# Substitutions in a nanobody against a cupin domain protein

The target is a cupin domain protein from Planctomycetota.

Target sequence: MDIPQVINAGDASIGDMGQGYLVTGKNVDLRRWDEEPGNACQSSCRDYETVGYLISGQMEIEINGQCATLNPGDSWLVPAGAKHHYRIIETIVAIEATSPPGRFQHKDE

Starting nanobody, numbered sequentially along the chain: EVQLVESGGGLVQTGGSLRLSCTASGSITIFYKMGWYRQVPGTQYELVAGIYRSGRTNYEDSVKGRFTISRDNAKNTLYLQMNSLKPEDTGMYYCAGRDAKTRERSWGQGTQVTVSS

Structure prediction before any mutation:
């Protein structure tokens, strides 16, 4: 019998890049980002698919050379293997889900 | 509570360099992110440069290529090397760290940087 998994926001583990690890399932995880304005990190290419949702702030995303500005309420998809880059325009709060879970097996390294 | 103390500010001519230091009263490894912030007259604080516990760094566009953030965990010290300084870099510079357990930000008291033309 599986017991519901609940993560209180204040108890979420924070990864070395500032990602807040929320719940992690067998096939998908959920993470939270809090980021300030500035040039985003280097372009990344991950072996998991990511979907995201912007709760507050403003950011720019570039995926495989295609750029878009994201406002609160917007969502995005980063396919597995896609080169992507973020730039924070106004302090953001966002959530992302990854499949397979990105937290383990060195996938976020 | 870990306390942060900045040093290394001062007056420098355009094109010059300064190195800011931020010494912590305890281990800086408790922070998932540390950074240097500056207050420009008439504005809120803005992140100038940040470094995550992973080693990932990020920079404000106007300082990229001129400023370098680094840290020395053994000395519990964060650094900002500022090269090719411009008058618009003038401001009060603050060190800050975000606690990995509480997400709370600890601030230093600031160090003044003044770049003369």
């Amino acid at each position: 019998m599986d017991i519901p998994q609940v993560i209180n926001a204040g108890d979420a583990s924070i990864g070395d890049m500032g990602q807040g690890y929320l719940v992690t399932g067998k096939n998908v995880d959920l993470r939270r980002w809090d980021e300030e304005p500035g040039n985003a990190c280097q372009s990344s290419c991950r072996d998991y698919e990511t979907v995201g949702y912007l709760i507050s702030g403003q950011m720019e995303i570039e995926i495989n050379g295609q750029c878009a500005t994201l406002n609160p309420g917007d969502s995005w998809l980063v396919p597995a293997g896609a080169k992507h880059h973020y730039r924070i325009i106004e302090t953001i709060v966002a959530i992302e889900a990854t499949s397979p879970p990105g937290r383990f097996q060195h996938k976020d390294e | 509570e870990v306390q942060l103390v900045e040093s290394g500010g001062g007056l420098v001519q355009t094109g010059g360099s300064l190195r800011l230091s931020c010494t912590a009263s305890g281990s800086i490894t408790i922070f998932y992110k540390m950074g240097w912030y500056r207050q420009v007259p008439g504005t809120q604080y803005e992140l100038v440069a940040g470094i995550y516990r992973s080693g990932r760094t990020n920079y404000e566009d106007s300082v990229k290529g001129r400023f370098t953030i680094s840290r020395d965990n053994a000395k519990n010290t964060l650094y900002l090397q500022m090269n090719s300084l411009k008058p618009e870099d003038t401001g009060m510079y603050y060190c800050a760290g975000r606690d990995a357990k509480t997400r709370e930000r600890s601030w230093g008291q600031g160090t003044q940087v003044t770049v003369s033309s």

All structures and binding effects described here came from computation, and none was measured.

## The CDR2 and CDR3 loops

Step 1 combined R53I and Y59Q in CDR2 with R103F in CDR3, and predicted binding deteriorated sharply versus the starting design. The variant could not be placed reliably on the target. Originally, the binder's R53 formed a salt bridge with target D16, its R103 formed one with target D34, and its Y59 made a backbone hydrogen bond with target N39. Hydrophobic side chains cannot pair with carboxylates, which is a plausible cause, although the three substitutions could not be judged separately. The starting design remained the template, the best design so far and the basis for the next step.

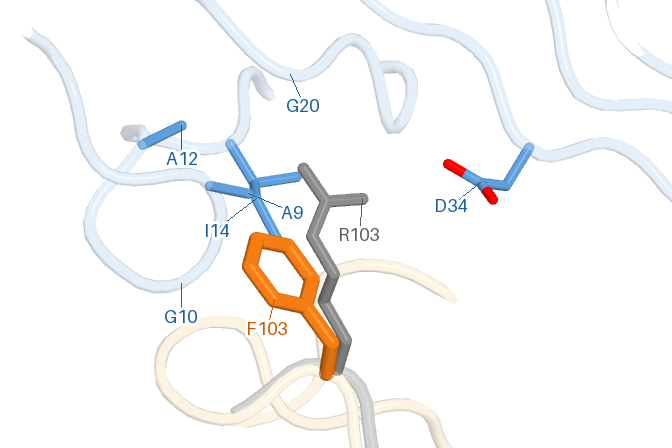
R103F laid onto the earlier design's pose near target I14 and D34, with the old side chain gray, the new one orange and target residues blue. The close-ups each come from a single predicted structure, whose polar contacts are dashed; the text follows the consensus of the predictions, so the two can differ.

When N58V was introduced into CDR2 in step 2, predicted binding was greatly improved. The binder's asparagine had only grazed target N39, whereas valine packed against both N39 and A40. Elsewhere, framework residue D61 gained a hydrogen bond to target N39, and binder R103 gained one to the backbone of target A9. Valine is compact and favors an extended backbone, so it may have helped this part of CDR2 lie against the target's strand. This variant became the template.

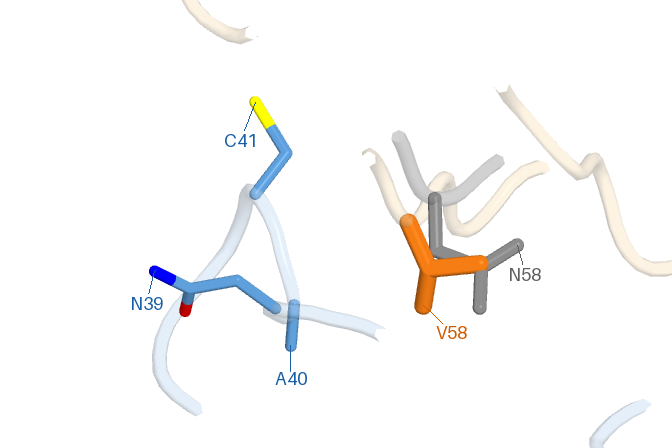
N58V beside target N39, A40 and C41.

In step 3, the R103Y variant was predicted to bind the target much worse. In the template, this CDR3 arginine donated hydrogen bonds to the backbone of target A9 and A12 and lay against G10 and I14. Tyrosine kept only the I14 contact. A rigid ring with one hydroxyl is probably a poor replacement for a flexible side chain that can reach several backbone carbonyls. R103 was retained.

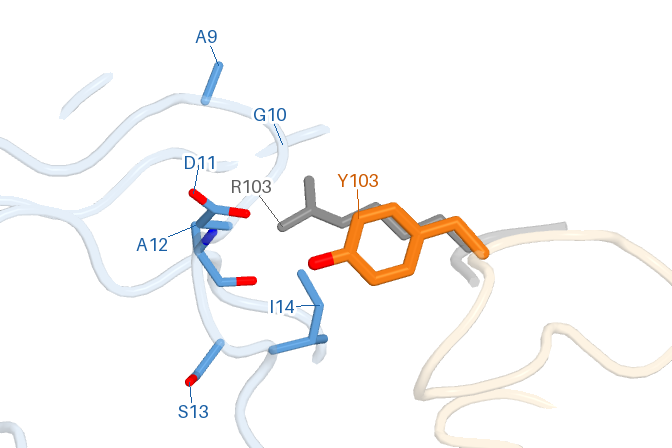
R103Y beside the target stretch from A9 to I14.

Against the target, R105S in step 4 made for a much worse predicted binder. The CDR3 arginine had formed a salt bridge with target E36, while the short, neutral serine made no lasting contact. Binder R98 took up a salt bridge with E36, but binder K64 and R103 lost hydrogen bonds to the backbone of target A40 and A9, respectively. Pairing the glutamate from another position apparently did not compensate, and R105 stayed.

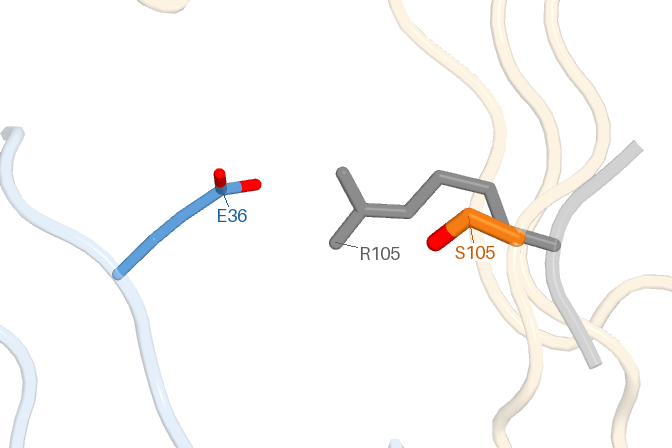
R105S beside target E36.

Step 5 placed R53Y, R56K and Y59S together in the binder's CDR2, and predicted binding was far down against the template. Y53 gave up the arginine's hold on target D16, K56 only brushed target D16 and M17, and S59 lacked the backbone hydrogen bond to target N39. The nanobody shifted, and binder S54 and T57 lost their backbone bonds to target D16 and C41. Much of CDR2 thus loosened at once, with no single substitution identifiable as the cause. The template was unchanged.

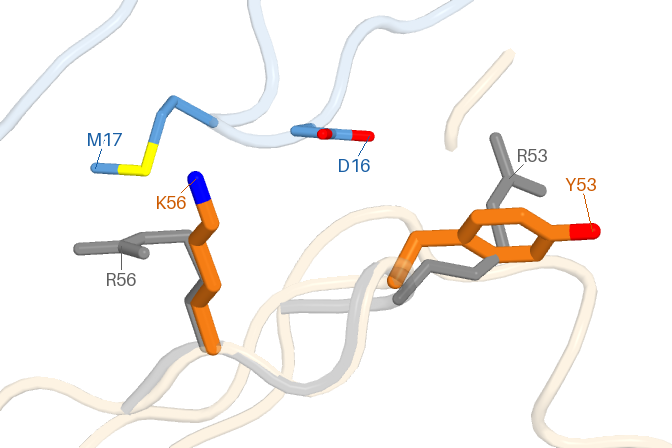
R56K and R53Y near target D16 and M17, with the old binder laid onto the new pose.

## CDR1, CDR2 and the target loop from I14 to G18

Step 6 tried Y32R in CDR1, and predicted binding fell far below that of the template. The binder's tyrosine had rested on target I14 and G18. Arginine lay against target D34 instead, and the nanobody moved, separating binder K33, Y37 and L47 from target E36. A positive charge can look attractive near an acidic surface, but this one may have drawn the binder away from a better arrangement. The substitution was dropped.

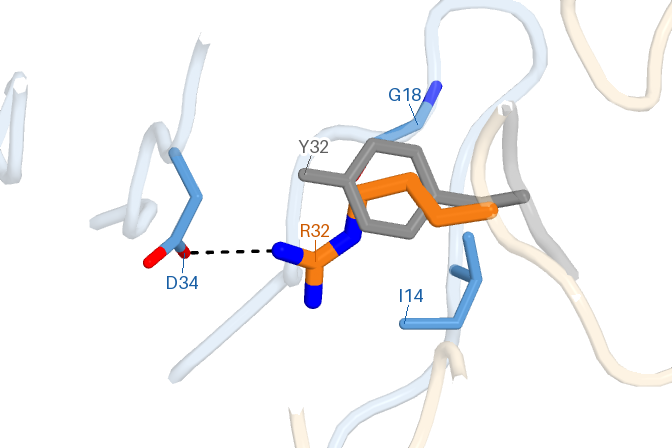
Y32R with target I14, G18 and D34, the old binder laid onto the new pose.

When Y32H and K33R in CDR1 were introduced with Y52E in CDR2 in step 7, predicted binding was severely weakened. No dependable model of the complex emerged. In the template, binder Y32 covered target I14 and G18, K33 paired with target E36, and Y52 packed on target M17 and G18 while hydrogen bonding to E35. Glutamate at position 52 would put a negative charge beside E35, a possible source of repulsion, though the other substitutions may also have contributed. None was kept.

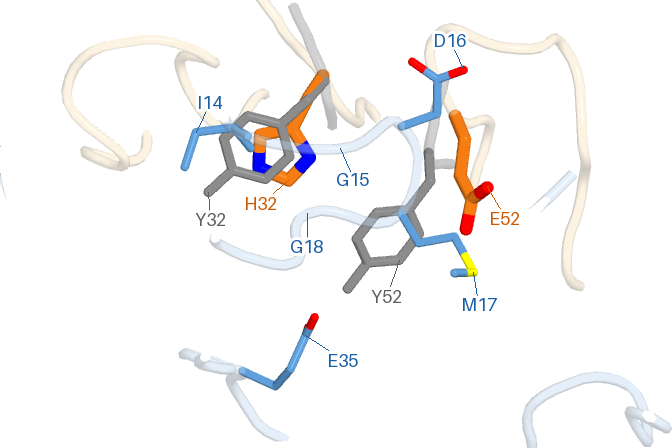
Y32H and Y52E near target I14, M17, G18 and E35.

The R53S variant of step 8 was expected to bind much worse. Serine made no persistent contact, so the salt bridge, packing and backbone hydrogen bond between this CDR2 position and target D16 all disappeared. The neighboring binder S54 lost its backbone bond to D16 as well. This single substitution suggested that the arginine's charge and reach hold the loop where its backbone can pair with the target, consistent with steps 1 and 5. R53 was retained.

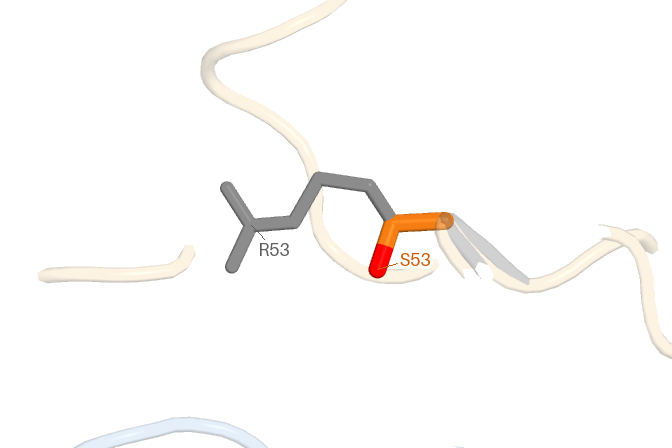
R53S, with the old binder laid onto the new pose and no target residue close enough to be drawn.

In step 9, Y32F made for a far worse binder in the prediction. Phenylalanine, which lacks only the hydroxyl of tyrosine, still packed on target I14 and G18 and also reached M17, so the local contacts did not explain the drop. Farther away, binder L47, Y52 and T57 lost contacts with target E36, G18 and C41, respectively, although binder K33 gained a salt bridge with target E35. Even a conservative substitution can apparently disturb distant contacts. The template kept Y32.

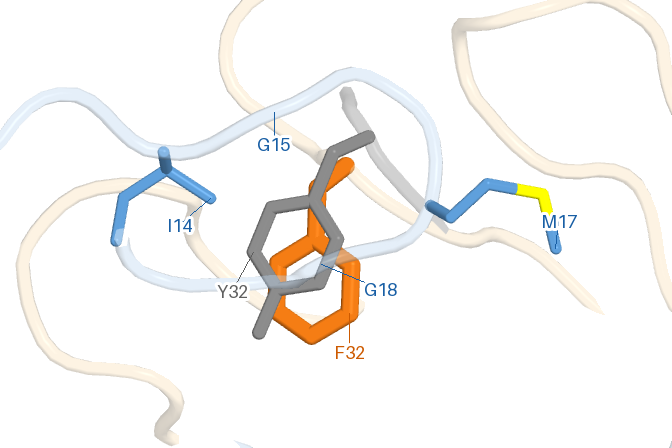
Y32F beside target I14, G15, M17 and G18.

Step 10 put Y32Q, Y52W and S54N on the binder, and computed binding dropped steeply, leaving no trustworthy pose. All three positions had faced the same target loop, with Y32 on I14 and G18, Y52 on M17 and G18, and S54 on D16. Tryptophan may have been too bulky, or unable to reproduce the tyrosine's hydrogen bond to target E35, but its effect was not isolated. The set was discarded.

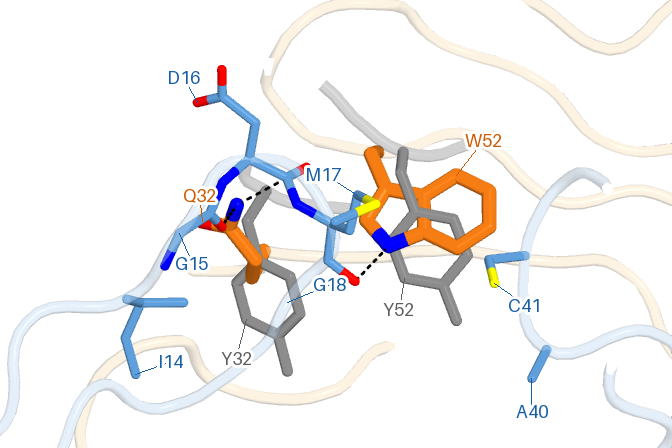
Y52W and Y32Q near target residues I14 to G18, A40 and C41.

## CDR2 and its neighbors along target D16 and N39

Step 11 tried Y59N in CDR2, and predicted binding improved over the template. Asparagine preserved both the backbone hydrogen bond to target N39 and the packing on C41, so neither required an aromatic ring. Binder R56 gained a hydrogen bond to the backbone of target S43, and binder T57 packed on C41, while binder V58, D61 and K64 gave up contacts with target N39 or A40. The smaller side chain may have let CDR2 settle toward the target's C41 loop. This variant became the template.

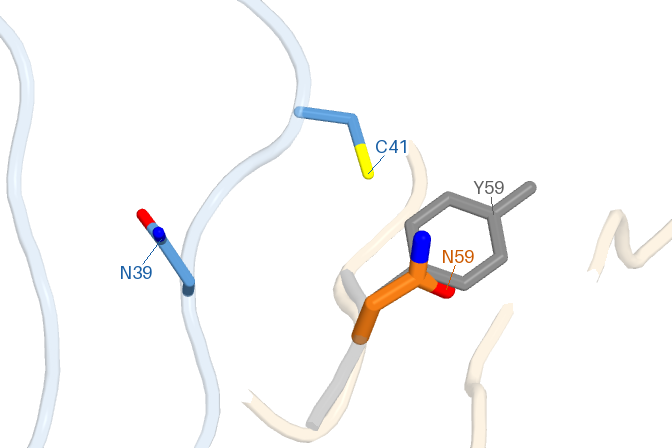
Y59N beside target N39 and C41.

When Y32D, S54N and T102N, one in each CDR, were introduced in step 12, predicted binding was improved. Binder D32 still packed on target I14 and G18. N54 lacked the serine's backbone bond to target D16 but packed on both D16 and M17, and position 102 had no stable contact before or after. Binder R98 gained a salt bridge with target E35, Y52 traded packing on G18 for packing on E35, and D61 recovered its hydrogen bond to target N39.

No one substitution could be credited, and S54N had also been part of step 10. The result did show that position 32 could do without a ring, at least in this combination. All three were carried into the new template.

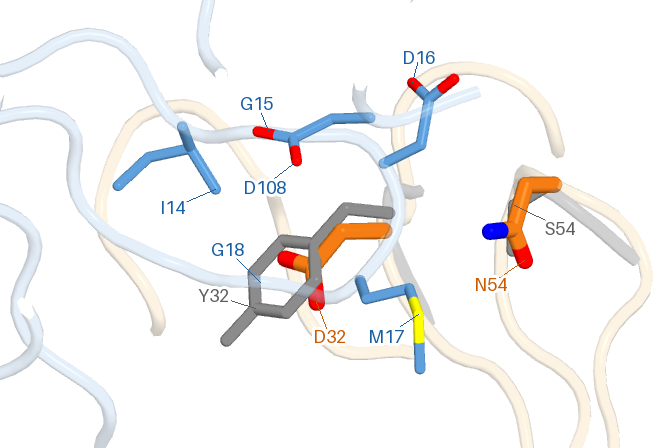
Y32D and S54N near target residues I14 to G18 and D108.

The Y52R variant in step 13 was predicted to bind far worse, and its position on the target was unresolved. The binder's tyrosine had packed on target M17 and E35 and hydrogen bonded to E35. Arginine could in principle pair with that glutamate, but the site seems to need the ring and hydroxyl more than a complementary charge. Y52 stayed.

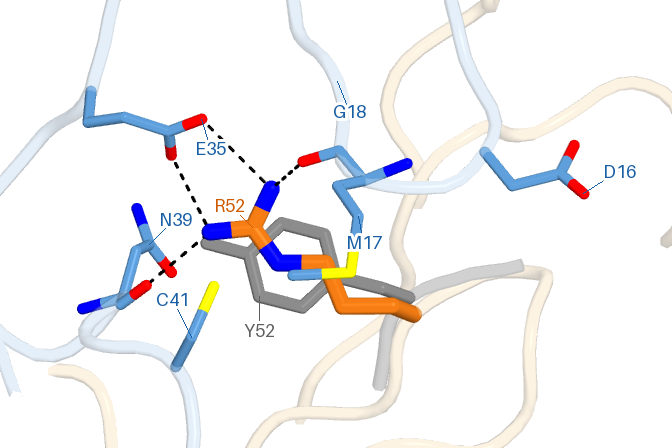
Y52R near target M17, G18, E35 and N39.

In step 14, N59Q made for an essentially unchanged binder in the prediction. Glutamine, one methylene longer, kept the backbone hydrogen bond to target N39 and the packing on C41. Either amide seemed to suit this position, which also made Y59Q a less likely cause of the loss in step 1. The template kept N59.

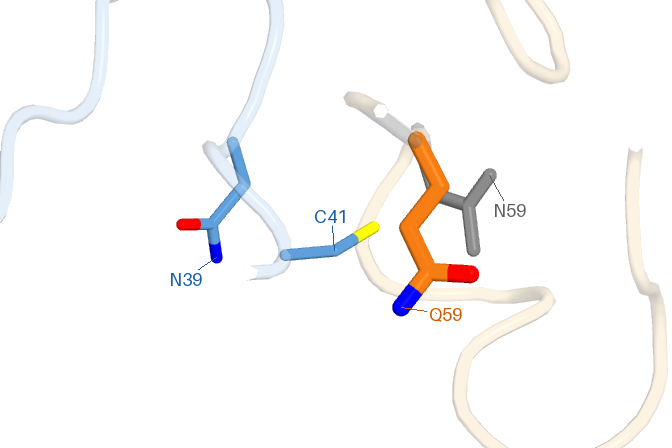
N59Q beside target N39 and C41.

Step 15 put N54R on the binder, and predicted binding was far down, with no credible pose. The asparagine had fitted against target D16 and M17. Arginine might have crowded that spot or repelled the binder's adjacent R53, which already paired with D16, but without a reliable structure this remained conjecture. N54 was retained.

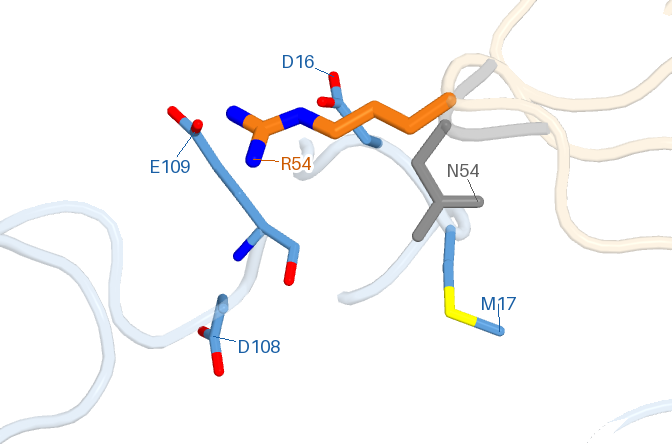
N54R laid onto the earlier design's pose near target D16, M17, D108 and E109.

Step 16 tried Y52H, and predicted binding deteriorated greatly, again without a convincing placement. Histidine is aromatic and can hydrogen bond, but it is shorter than tyrosine and probably could not both cover target M17 and reach E35. Like the glutamate, tryptophan and arginine variants, it pointed to a need for tyrosine's particular geometry. The template was unchanged.

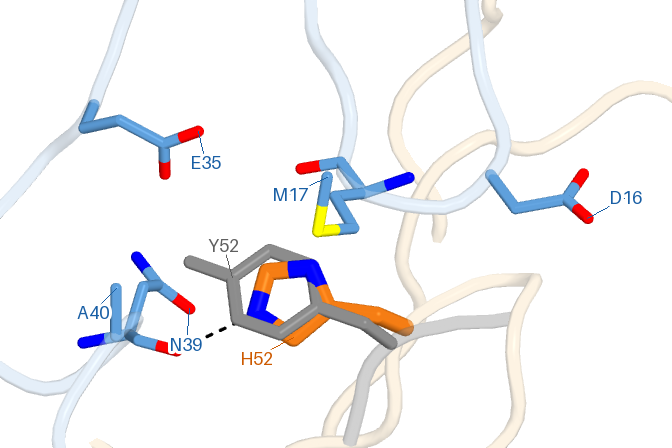
Y52H near target D16, M17, E35 and N39.

## CDR3 beside target I14

When A100S was introduced in step 17, predicted binding was left essentially unchanged. The binder's alanine had made only marginal contact with target I14, and serine packed against it more closely. A small polar group probably gains little from a hydrophobic neighbor, and the substitution was not adopted.

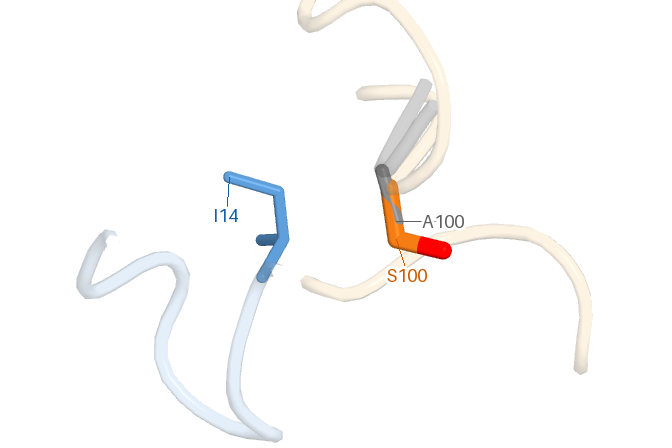
A100S beside target I14.

The A100G variant in step 18 was also expected to bind about as well as the template. Glycine skimmed target I14 much as alanine had, suggesting that the methyl group contributed little. A100 stayed.

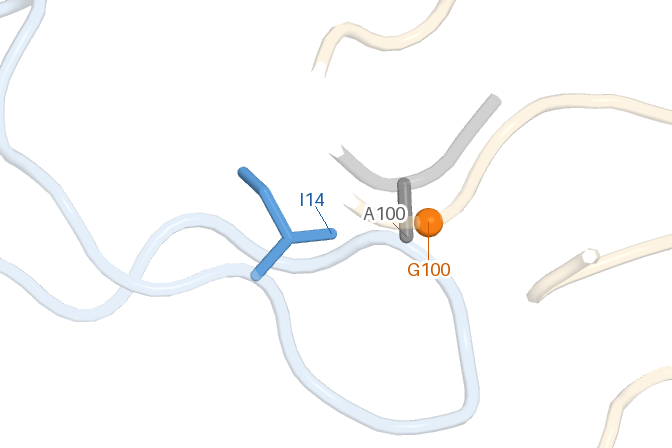
A100G beside target I14.

## The assembled interface

The best design overall came from step 12 and carried Y32D, S54N, N58V, Y59N and T102N. It was predicted to bind far better than the starting nanobody, and its interface was modelled with confidence.

Final sequence: EVQLVESGGGLVQTGGSLRLSCTASGSITIFDKMGWYRQVPGTQYELVAGIYRNGRTVNEDSVKGRFTISRDNAKNTLYLQMNSLKPEDTGMYYCAGRDAKNRERSWGQGTQVTVSS

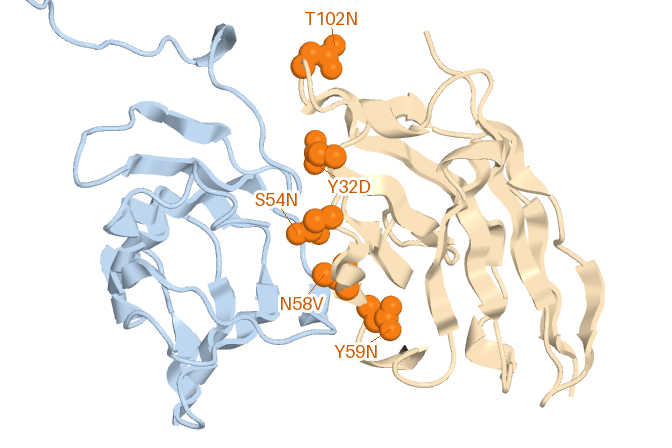
The whole final complex, with the target pale blue, the binder pale orange and the side chains that differ from the start as orange spheres.

The predictions favored a binder that meets the target's acidic residues with well-placed positive charges: R53 for target D16, R105 for target E36, and K33 and R98 around target E35 and E36. They also favored arginine at binder position 103, whose backbone partners varied between models, and tyrosine at 52 to span target M17 and E35. Framework Y37 and L47 supported the contact with target E36.

Along target N39 to C41, the models favored backbone pairing through binder positions 57 and 59, with a compact valine at 58 and an amide side chain at 59. Binder D61 added a salt bridge with target R87. Aspartate at 32 and asparagine at 54 suited the target's I14 to G18 loop as part of a combination, while position 100 accepted each small residue tried.

The predictions argued against replacing Y52, R53, R103 or R105, and against phenylalanine at 32. They also disfavored adding arginine at 32, 52 or 54: although this surface of the target is acidic, positive charge appeared useful only where it fitted the existing geometry.